# Side-chain chemistry at a nanobody interface with a GST N-terminal domain-containing protein

Target, a GST N-terminal domain-containing protein: MALTFYHVEWCPECLIVRDKLEELGVPYESVIVPDLRPLRKKVFEVSGQYYVPVLKDGDKVLSETRDILSYLETTYGSKAARS

Starting nanobody: EVQLLESGGGEVQPGGSLRLSCAASGFDSSSYVNSWYRQAPGKQREWVSTISTKGTTYYAESVKGRFTISRDNAKNTLYLQMSSLRAEDTAVYYCATLSDIFEGDGTYELIYYWGQGTLVTVKP

Modelled complex:
């Protein structure tokens, strides 16, 4: 399980995803990227676009916040809630 | 129903101060991420400041040291204290709240709520 999260600390959508990751207790590598979109080379390399948040889980890359939240809940949420 | 009502805008001389308020109803503002944005004439809306659910504050570089975001949980109200105002701070200021809604089938919906805006004019 090798989650990598590309984010900007102040970004409201990034804050929601970080809170979800911490709520679920899912370990992840935090990659904080520049505030200015054209400088976010790492985000472009992973996702083909410059917006954050982006979550990488192995070969799977998610760049829509609702998809990231849904993925985290369905992949980790029921195990955490029922374990 | 979520509603956000801004107030406190007006005209001010350079170097002056204003405090903007954003009264929230329909949700507990401390449970969501709260932000201020602004839009100057002819420009795109830009981010100004964010306060997290834990109370951590963030500021755009252009306003650091001059603006302070805060929240009064008892009044369910978000504030932006602005000081050392400059002509480039002239804009309509909006408060915003980002809500994530769990749909029950494992999916989420994201909704931004915006106030109507309050005009801040810093005279030349």
């Amino acid at each position: 399980m090798a989650l990598t999260f590309y984010h900007v600390e102040w970004c409201p959508e990034c804050l929601i995803v970080r809170d979800k990751l911490e709520e679920l207790g899912v370990p992840y590598e935090s990659v904080i990227v520049p505030d200015l979109r054209p400088l976010r080379k790492k985000v472009f390399e992973v996702s083909g676009q410059y917006y954050v948040p982006v979550l990488k889980d192995g070969d799977k890359v998610l760049s829509e916040t609702r998809d990231i939240l849904s993925y985290l809940e369905t992949t980790y949420g029921s195990k955490a809630a029922r374990s | 129903e979520v509603q956000l009502l801004e107030s406190g805008g007006g005209e001010v001389q350079p170097g002056g101060s204003l405090r903007l308020s954003c009264a929230a109803s329909g949700f507990d503002s401390s449970s969501y991420v709260n932000s201020w944005y602004r839009q100057a004439p002819g420009k795109q809306r830009e981010w100004v400041s964010t306060i997290s659910t834990k109370g951590t504050t963030y500021y755009a570089e252009s306003v650091k040291g001059r603006f302070t975001i805060s929240r009064d949980n008892a009044k369910n109200t978000l504030y932006l204290q602005m000081s050392s105002l400059r002509a480039e701070d002239t804009a309509v200021y909006y408060c915003a709240t980002l809500s994530d809604i769990f749909e029950g089938d494992g999916t989420y919906e994201l909704i931004y709520y915006w106030g109507q805006g309050t005009l801040v004019t810093v005279k030349p």

The site on the target comprises a loop bearing Glu9 and Trp10 and two helical stretches, Pro12 to Glu22 and Thr65 to Thr74. Numbering runs sequentially along each chain and follows no antibody scheme. All structures and binding effects here are computed, not measured.

Each candidate makes substitutions in the working design, the best nanobody so far, and is compared with it.

## CDR2 and the target's Trp10 loop

Y58P+D100T changes Tyr58, which lies against the target's Glu9, Trp10 and Leu15, and CDR3's Asp100, which meets target Ile16. The pair is predicted to impair binding. Thr100 still meets Ile16, and the binder's Val33 and Leu110 gain target Ile16 and Arg66 respectively, but Pro58 reaches only Trp10. Losing the broad aromatic surface is a plausible cause.

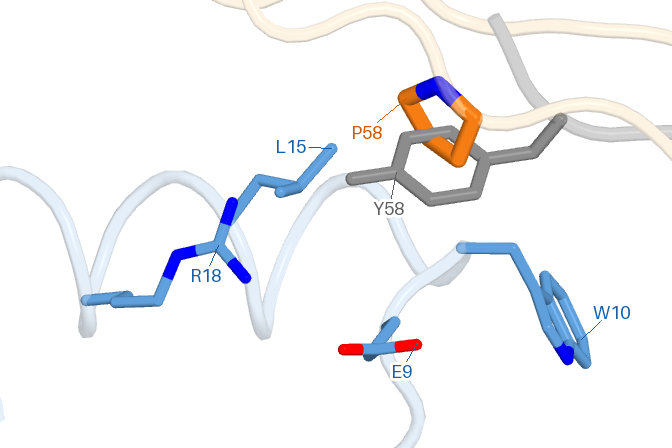
Y58P near target Glu9, Trp10, Leu15 and Arg18, with the old side chain gray, the new one orange and target residues blue. Each close-up shows one of several predicted models, with close polar atoms joined by dashes; a bond that most other predictions lack is treated as absent in the text.

Y58R+Y112L replaces the same tyrosine along with CDR3's Tyr112, which touches and hydrogen-bonds to target Glu13. This candidate is far inferior by the score. It cannot be placed reliably on the target, perhaps because two aromatic contacts go at once.

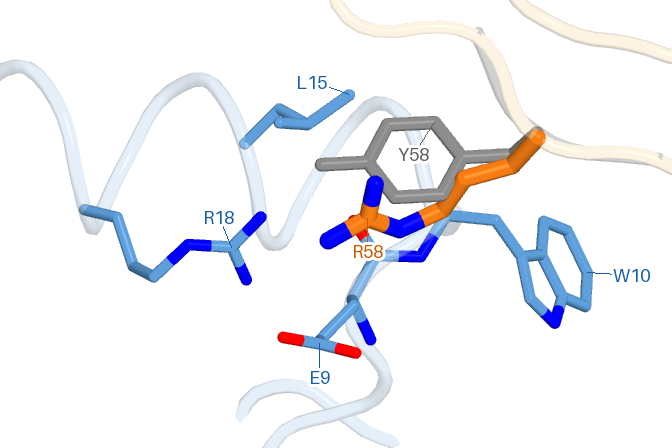
Y58R laid onto the earlier design's pose, beside target Glu9, Trp10, Leu15 and Arg18.

K54N+Y58M alters Tyr58 and CDR2's Lys54, the salt-bridge partner of target Glu22. A much weaker binder is expected, and its position is uncertain. Asparagine lacks the charge and methionine the ring, so either could be responsible.

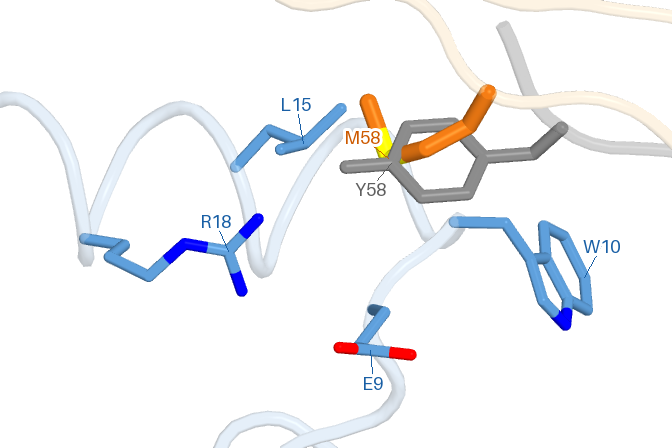
Y58M with target Glu9, Trp10, Leu15 and Arg18.

T50L+Y58N combines another Tyr58 substitution with one at CDR2's Thr50, which grazes the target's Trp10, Pro12 and Leu15. It is predicted to impair binding severely, again with no dependable placement. Every candidate so far removes the aromatic ring at 58, suggesting that it matters, although none tests this alone. The starting nanobody remains the working design.

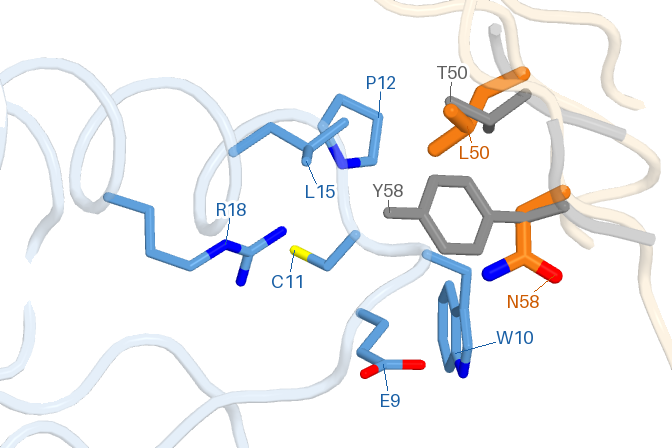
T50L+Y58N amid target residues including Glu9, Trp10, Pro12 and Leu15.

## CDR1 and CDR3 around the rim

S35T+E103Y changes CDR1's Ser35, in faint contact with target Pro12, and CDR3's Glu103, which has no lasting partner. The candidate is superior by the score and becomes the working design. Thr35 and Tyr103 engage the target no more than their predecessors, but the binder's Asp100 gains target Leu69 and its Tyr108 gains target Arg66. The effect may be indirect, through CDR3's shape, and neither substitution can be credited alone.

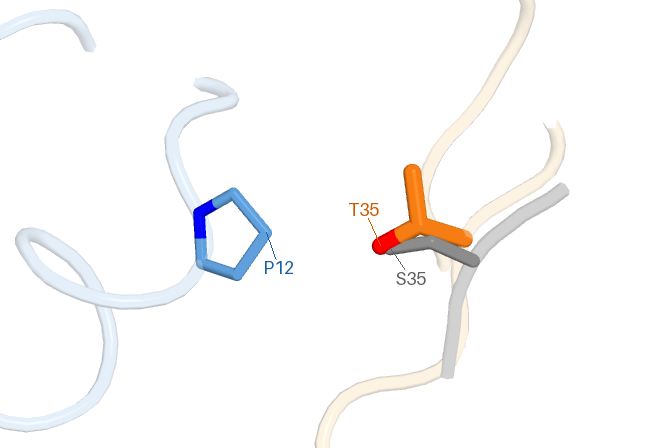
S35T beside target Pro12.

In CDR3, I101E+L110I replaces Ile101, which has no stable target contact, and Leu110, which rests on target Glu13 and Thr65. A weaker binder is expected. Ile110 keeps Thr65 but trades Glu13 for Arg66, while the binder's Asp100 and Tyr108 lose their packing against target Leu69 and Glu73 respectively. Either branching near the backbone or the added charge might shift the loop.

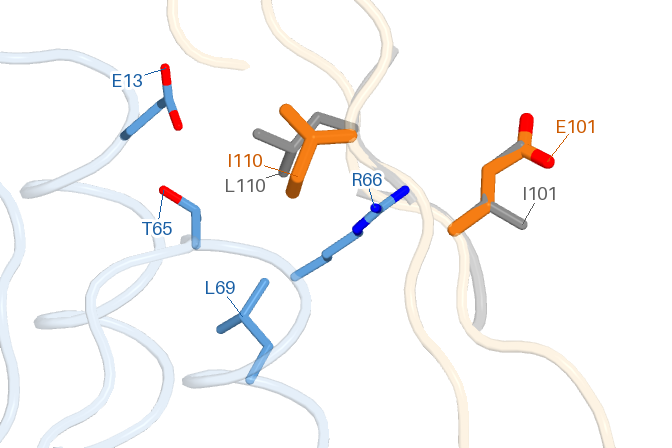
I101E+L110I with target Glu13, Thr65, Arg66 and Leu69.

N34T+I101L alters Asn34 in CDR1 and Ile101 in CDR3, neither of which steadily touches the target. Predicted binding hardly moves, and the pair is not kept. Both new residues stay out of the interface, and Tyr108's lost packing against target Glu73 appears to cost little.

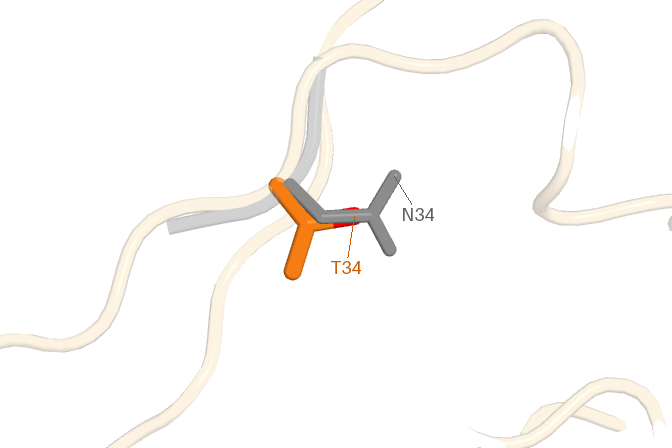
N34T, with no target residue near enough to draw.

## CDR2 along the target's Leu15 and Asp19

T53R replaces Thr53, which only brushes target Asp19. It is predicted to improve binding and joins the working design. Arg53 lies against Asp19 and forms a salt bridge with it. The long, positive side chain probably spans a gap that threonine cannot.

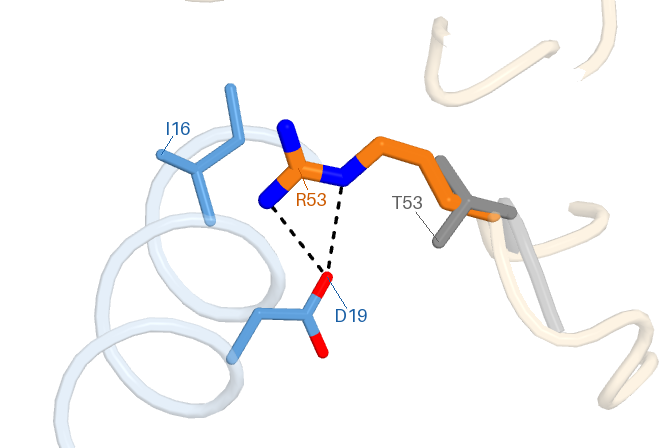
T53R with target Ile16 and Asp19.

Next door, S52I changes Ser52, which sits against target Leu15. The result is far inferior by the score. Ile52 still meets Leu15, but the binder's Thr50 loses a hydrogen bond to the backbone of target Trp10, and Asp100 and Tyr108 lose target Leu69 and Arg66 respectively. Extra bulk in a tight spot may push the nanobody out of position.

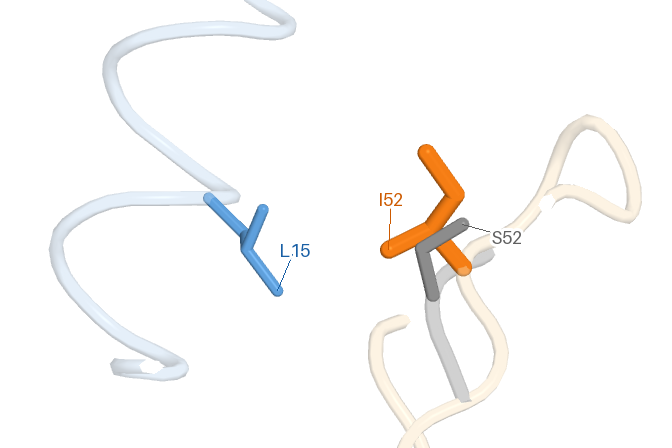
S52I beside target Leu15.

## CDR3 and CDR2 across the helical face

Y108Q replaces CDR3's Tyr108, which covers the target's Lys20, Arg66, Leu69, Ser70 and Glu73, with a hydrogen bond to Lys20 and a backbone one to Ser70. A far weaker binder is expected. Gln108 retains only Leu69, and the binder's Asp100, Phe102 and Gly106 lose target Leu69, Glu73 and Ser70 respectively. A flexible polar side chain seems a poor support for this patch.

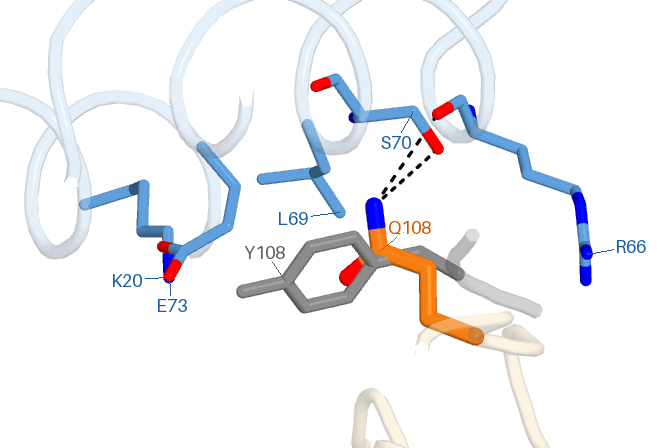
Y108Q among target Lys20, Arg66, Leu69, Ser70 and Glu73.

Y58F+F102L removes the hydroxyl of Tyr58, beside the target's Trp10 loop, and replaces CDR3's Phe102, which leans on target Glu73. The candidate is about level by the score and is not adopted. Phe58 preserves the tyrosine's contacts while Leu102 has no steady partner, so both the hydroxyl and the Phe102 contact look dispensable.

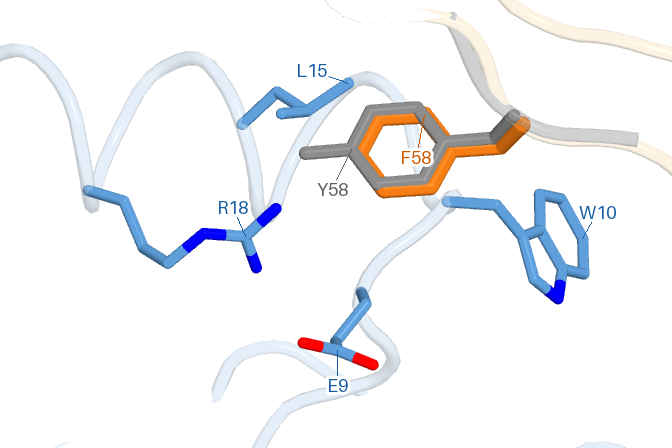
Y58F with target Glu9, Trp10, Leu15 and Arg18.

Y108P returns to the tyrosine spanning target Lys20 and the Ser70 helix. Predicted binding is essentially unchanged, and Tyr108 stays. Pro108 contacts target Arg66, Leu69 and Ser70, and the binder's Phe102 picks up target Lys20 and Leu69, although Gly106 loses its bond to Ser70. Proline's nonpolar ring, helped by Phe102, may preserve packing that glutamine cannot, which would make the hydrogen bonds secondary.

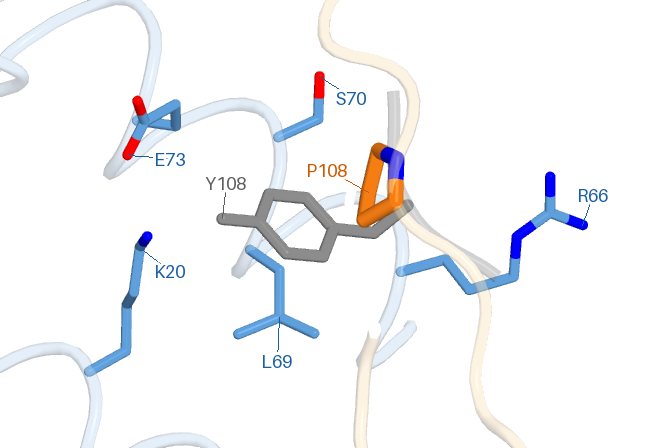
Y108P among target Lys20, Arg66, Leu69, Ser70 and Glu73.

S99G removes the side chain of CDR3's Ser99, which skims target Ile16. It is roughly neutral by the score and is left out. Gly99 is just as marginal, and Tyr108 loses target Arg66 at no evident cost, so the serine probably contributes little.

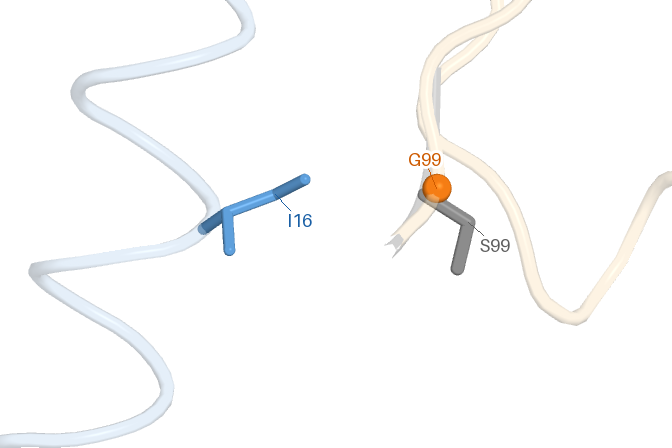
S99G beside target Ile16.

R53K+T107I changes Arg53, salt-bridged to target Asp19, and CDR3's Thr107, lightly touching target Ser70. Together they are predicted to impair binding. Ile107 remains peripheral, while Lys53 loses the bridge and scarcely reaches Asp19. Arginine's reach and forked tip may matter beyond its charge, though T107I could contribute.

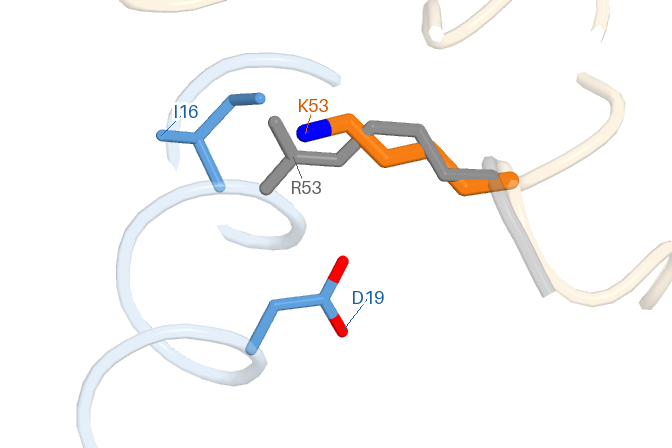
R53K with target Ile16 and Asp19.

Y58F alone alters the ring lying on target Glu9, Trp10 and Leu15. An equally strong binder is expected, and the working design keeps tyrosine. Phe58 holds the same partners, supporting the idea that the ring does the work.

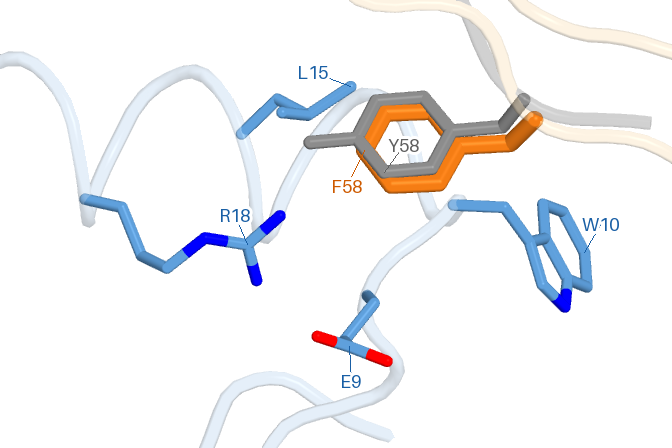
Y58F facing target Glu9, Trp10, Leu15 and Arg18.

## CDR3 from the target's Glu13 to Thr74

L98T shortens Leu98, which nestles against target Pro12, Glu13 and Ile16. It makes little difference to predicted binding and is not carried forward. Thr98 gives up Glu13 but keeps Pro12 and Ile16, which apparently suffice.

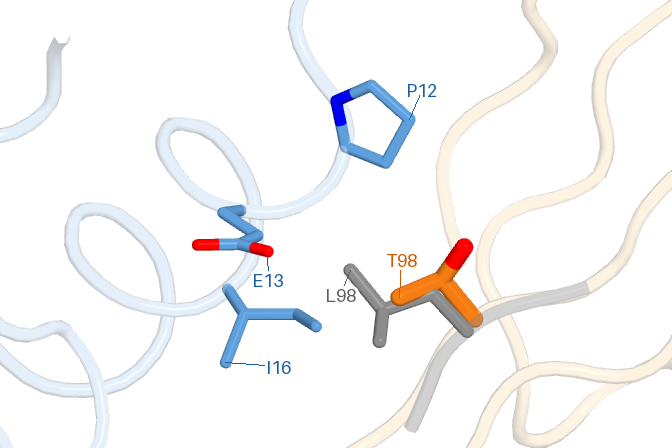
L98T with target Pro12, Glu13 and Ile16.

F102Y adds a hydroxyl to Phe102, the ring against target Glu73. By the score this is a near tie, so phenylalanine stays. Tyr102 makes the same contact and Tyr108 loses target Arg66. The hydroxyl seems to find no useful partner.

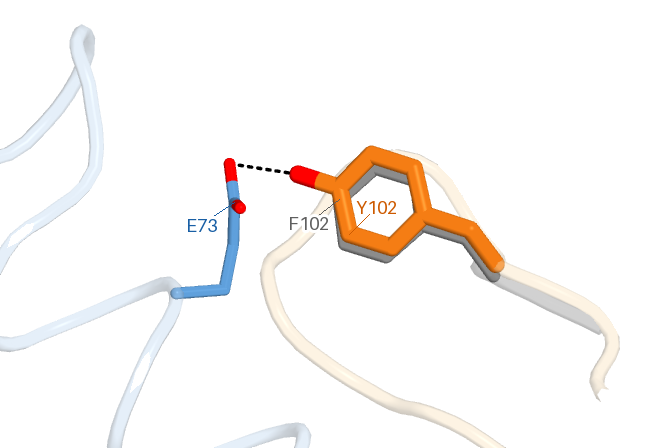
F102Y beside target Glu73.

Y112W enlarges Tyr112, which both presses on and hydrogen-bonds to target Glu13. The candidate is inferior by the score. Trp112 keeps the bond but packs against target Pro12 instead, now also contacted by the binder's Thr35. Arg53 loses packing against target Asp19, and Asp100 against target Ile16 and Leu69, suggesting that the larger ring shifts the interface.

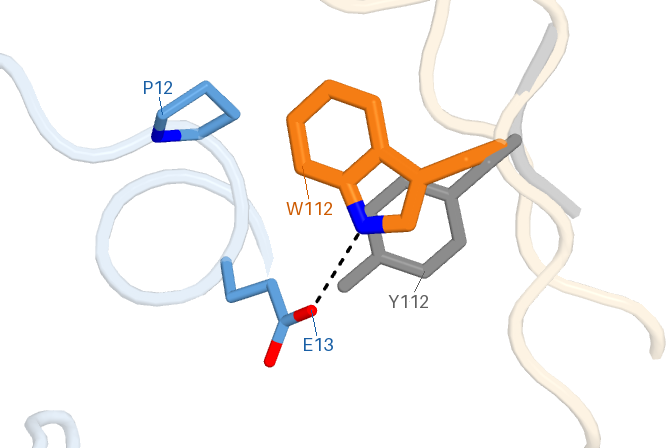
Y112W with target Pro12 and Glu13.

R53M+G106T replaces Arg53, the partner of target Asp19, and Gly106, whose backbone hydrogen-bonds to target Ser70. This is expected to be a weaker binder. Thr106 keeps that bond, touches target Glu73 and Thr74, and hydrogen-bonds to Thr74, but Met53 hardly meets Asp19. The lost salt bridge probably outweighs the new contacts.

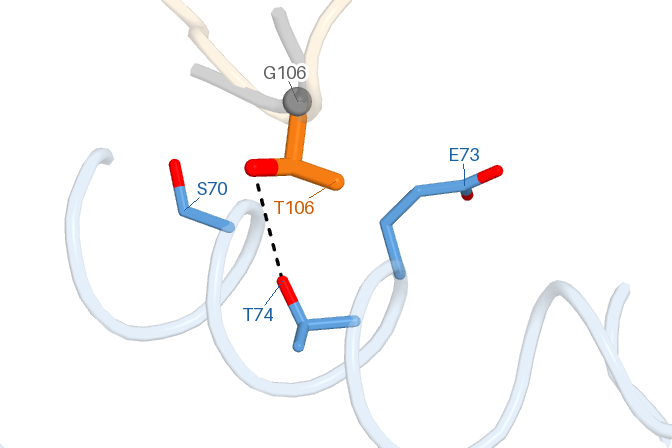
G106T with target Ser70, Glu73 and Thr74.

## The whole interface

The best design overall carries S35T+T53R+E103Y: EVQLLESGGGEVQPGGSLRLSCAASGFDSSSYVNTWYRQAPGKQREWVSTISRKGTTYYAESVKGRFTISRDNAKNTLYLQMSSLRAEDTAVYYCATLSDIFYGDGTYELIYYWGQGTLVTVKP

It is far superior to the start by the score, and its interface is modelled with moderate confidence. That model also shows a salt bridge from the binder's Glu109 to target Arg66.

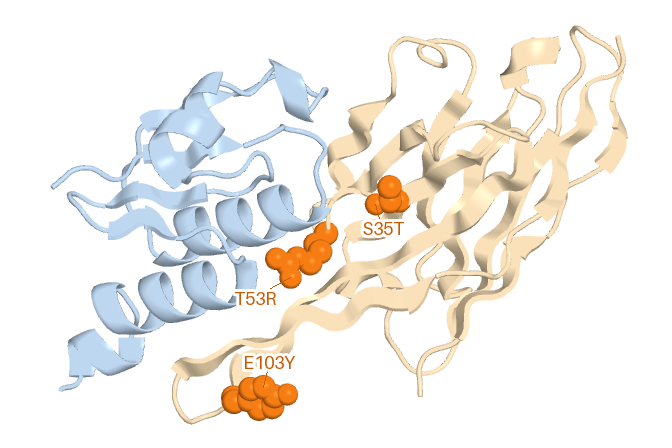
The final complex, target pale blue and binder pale orange, with side chains that differ from the start as orange spheres.

In CDR2, the predictions favor tyrosine or phenylalanine at 58 against the target's Trp10 loop, a small residue at 52 beside target Leu15, and arginine at 53 for target Asp19. The binder's Thr50 and Lys54 add polar contacts, though neither is tested alone, and Thr35 and Tyr103 are supported only as a pair.

In CDR3, they favor tyrosine or proline at 108 to cover the target's Arg66, Leu69 and Ser70, tyrosine at 112 for target Glu13, and probably leucine at 110. Positions 98, 99 and 102 tolerate the substitutions tried. The changes to avoid are extra bulk at 52 or 112, glutamine at 108 and, judging from paired substitutions, loss of Arg53 or of the aromatic ring at 58.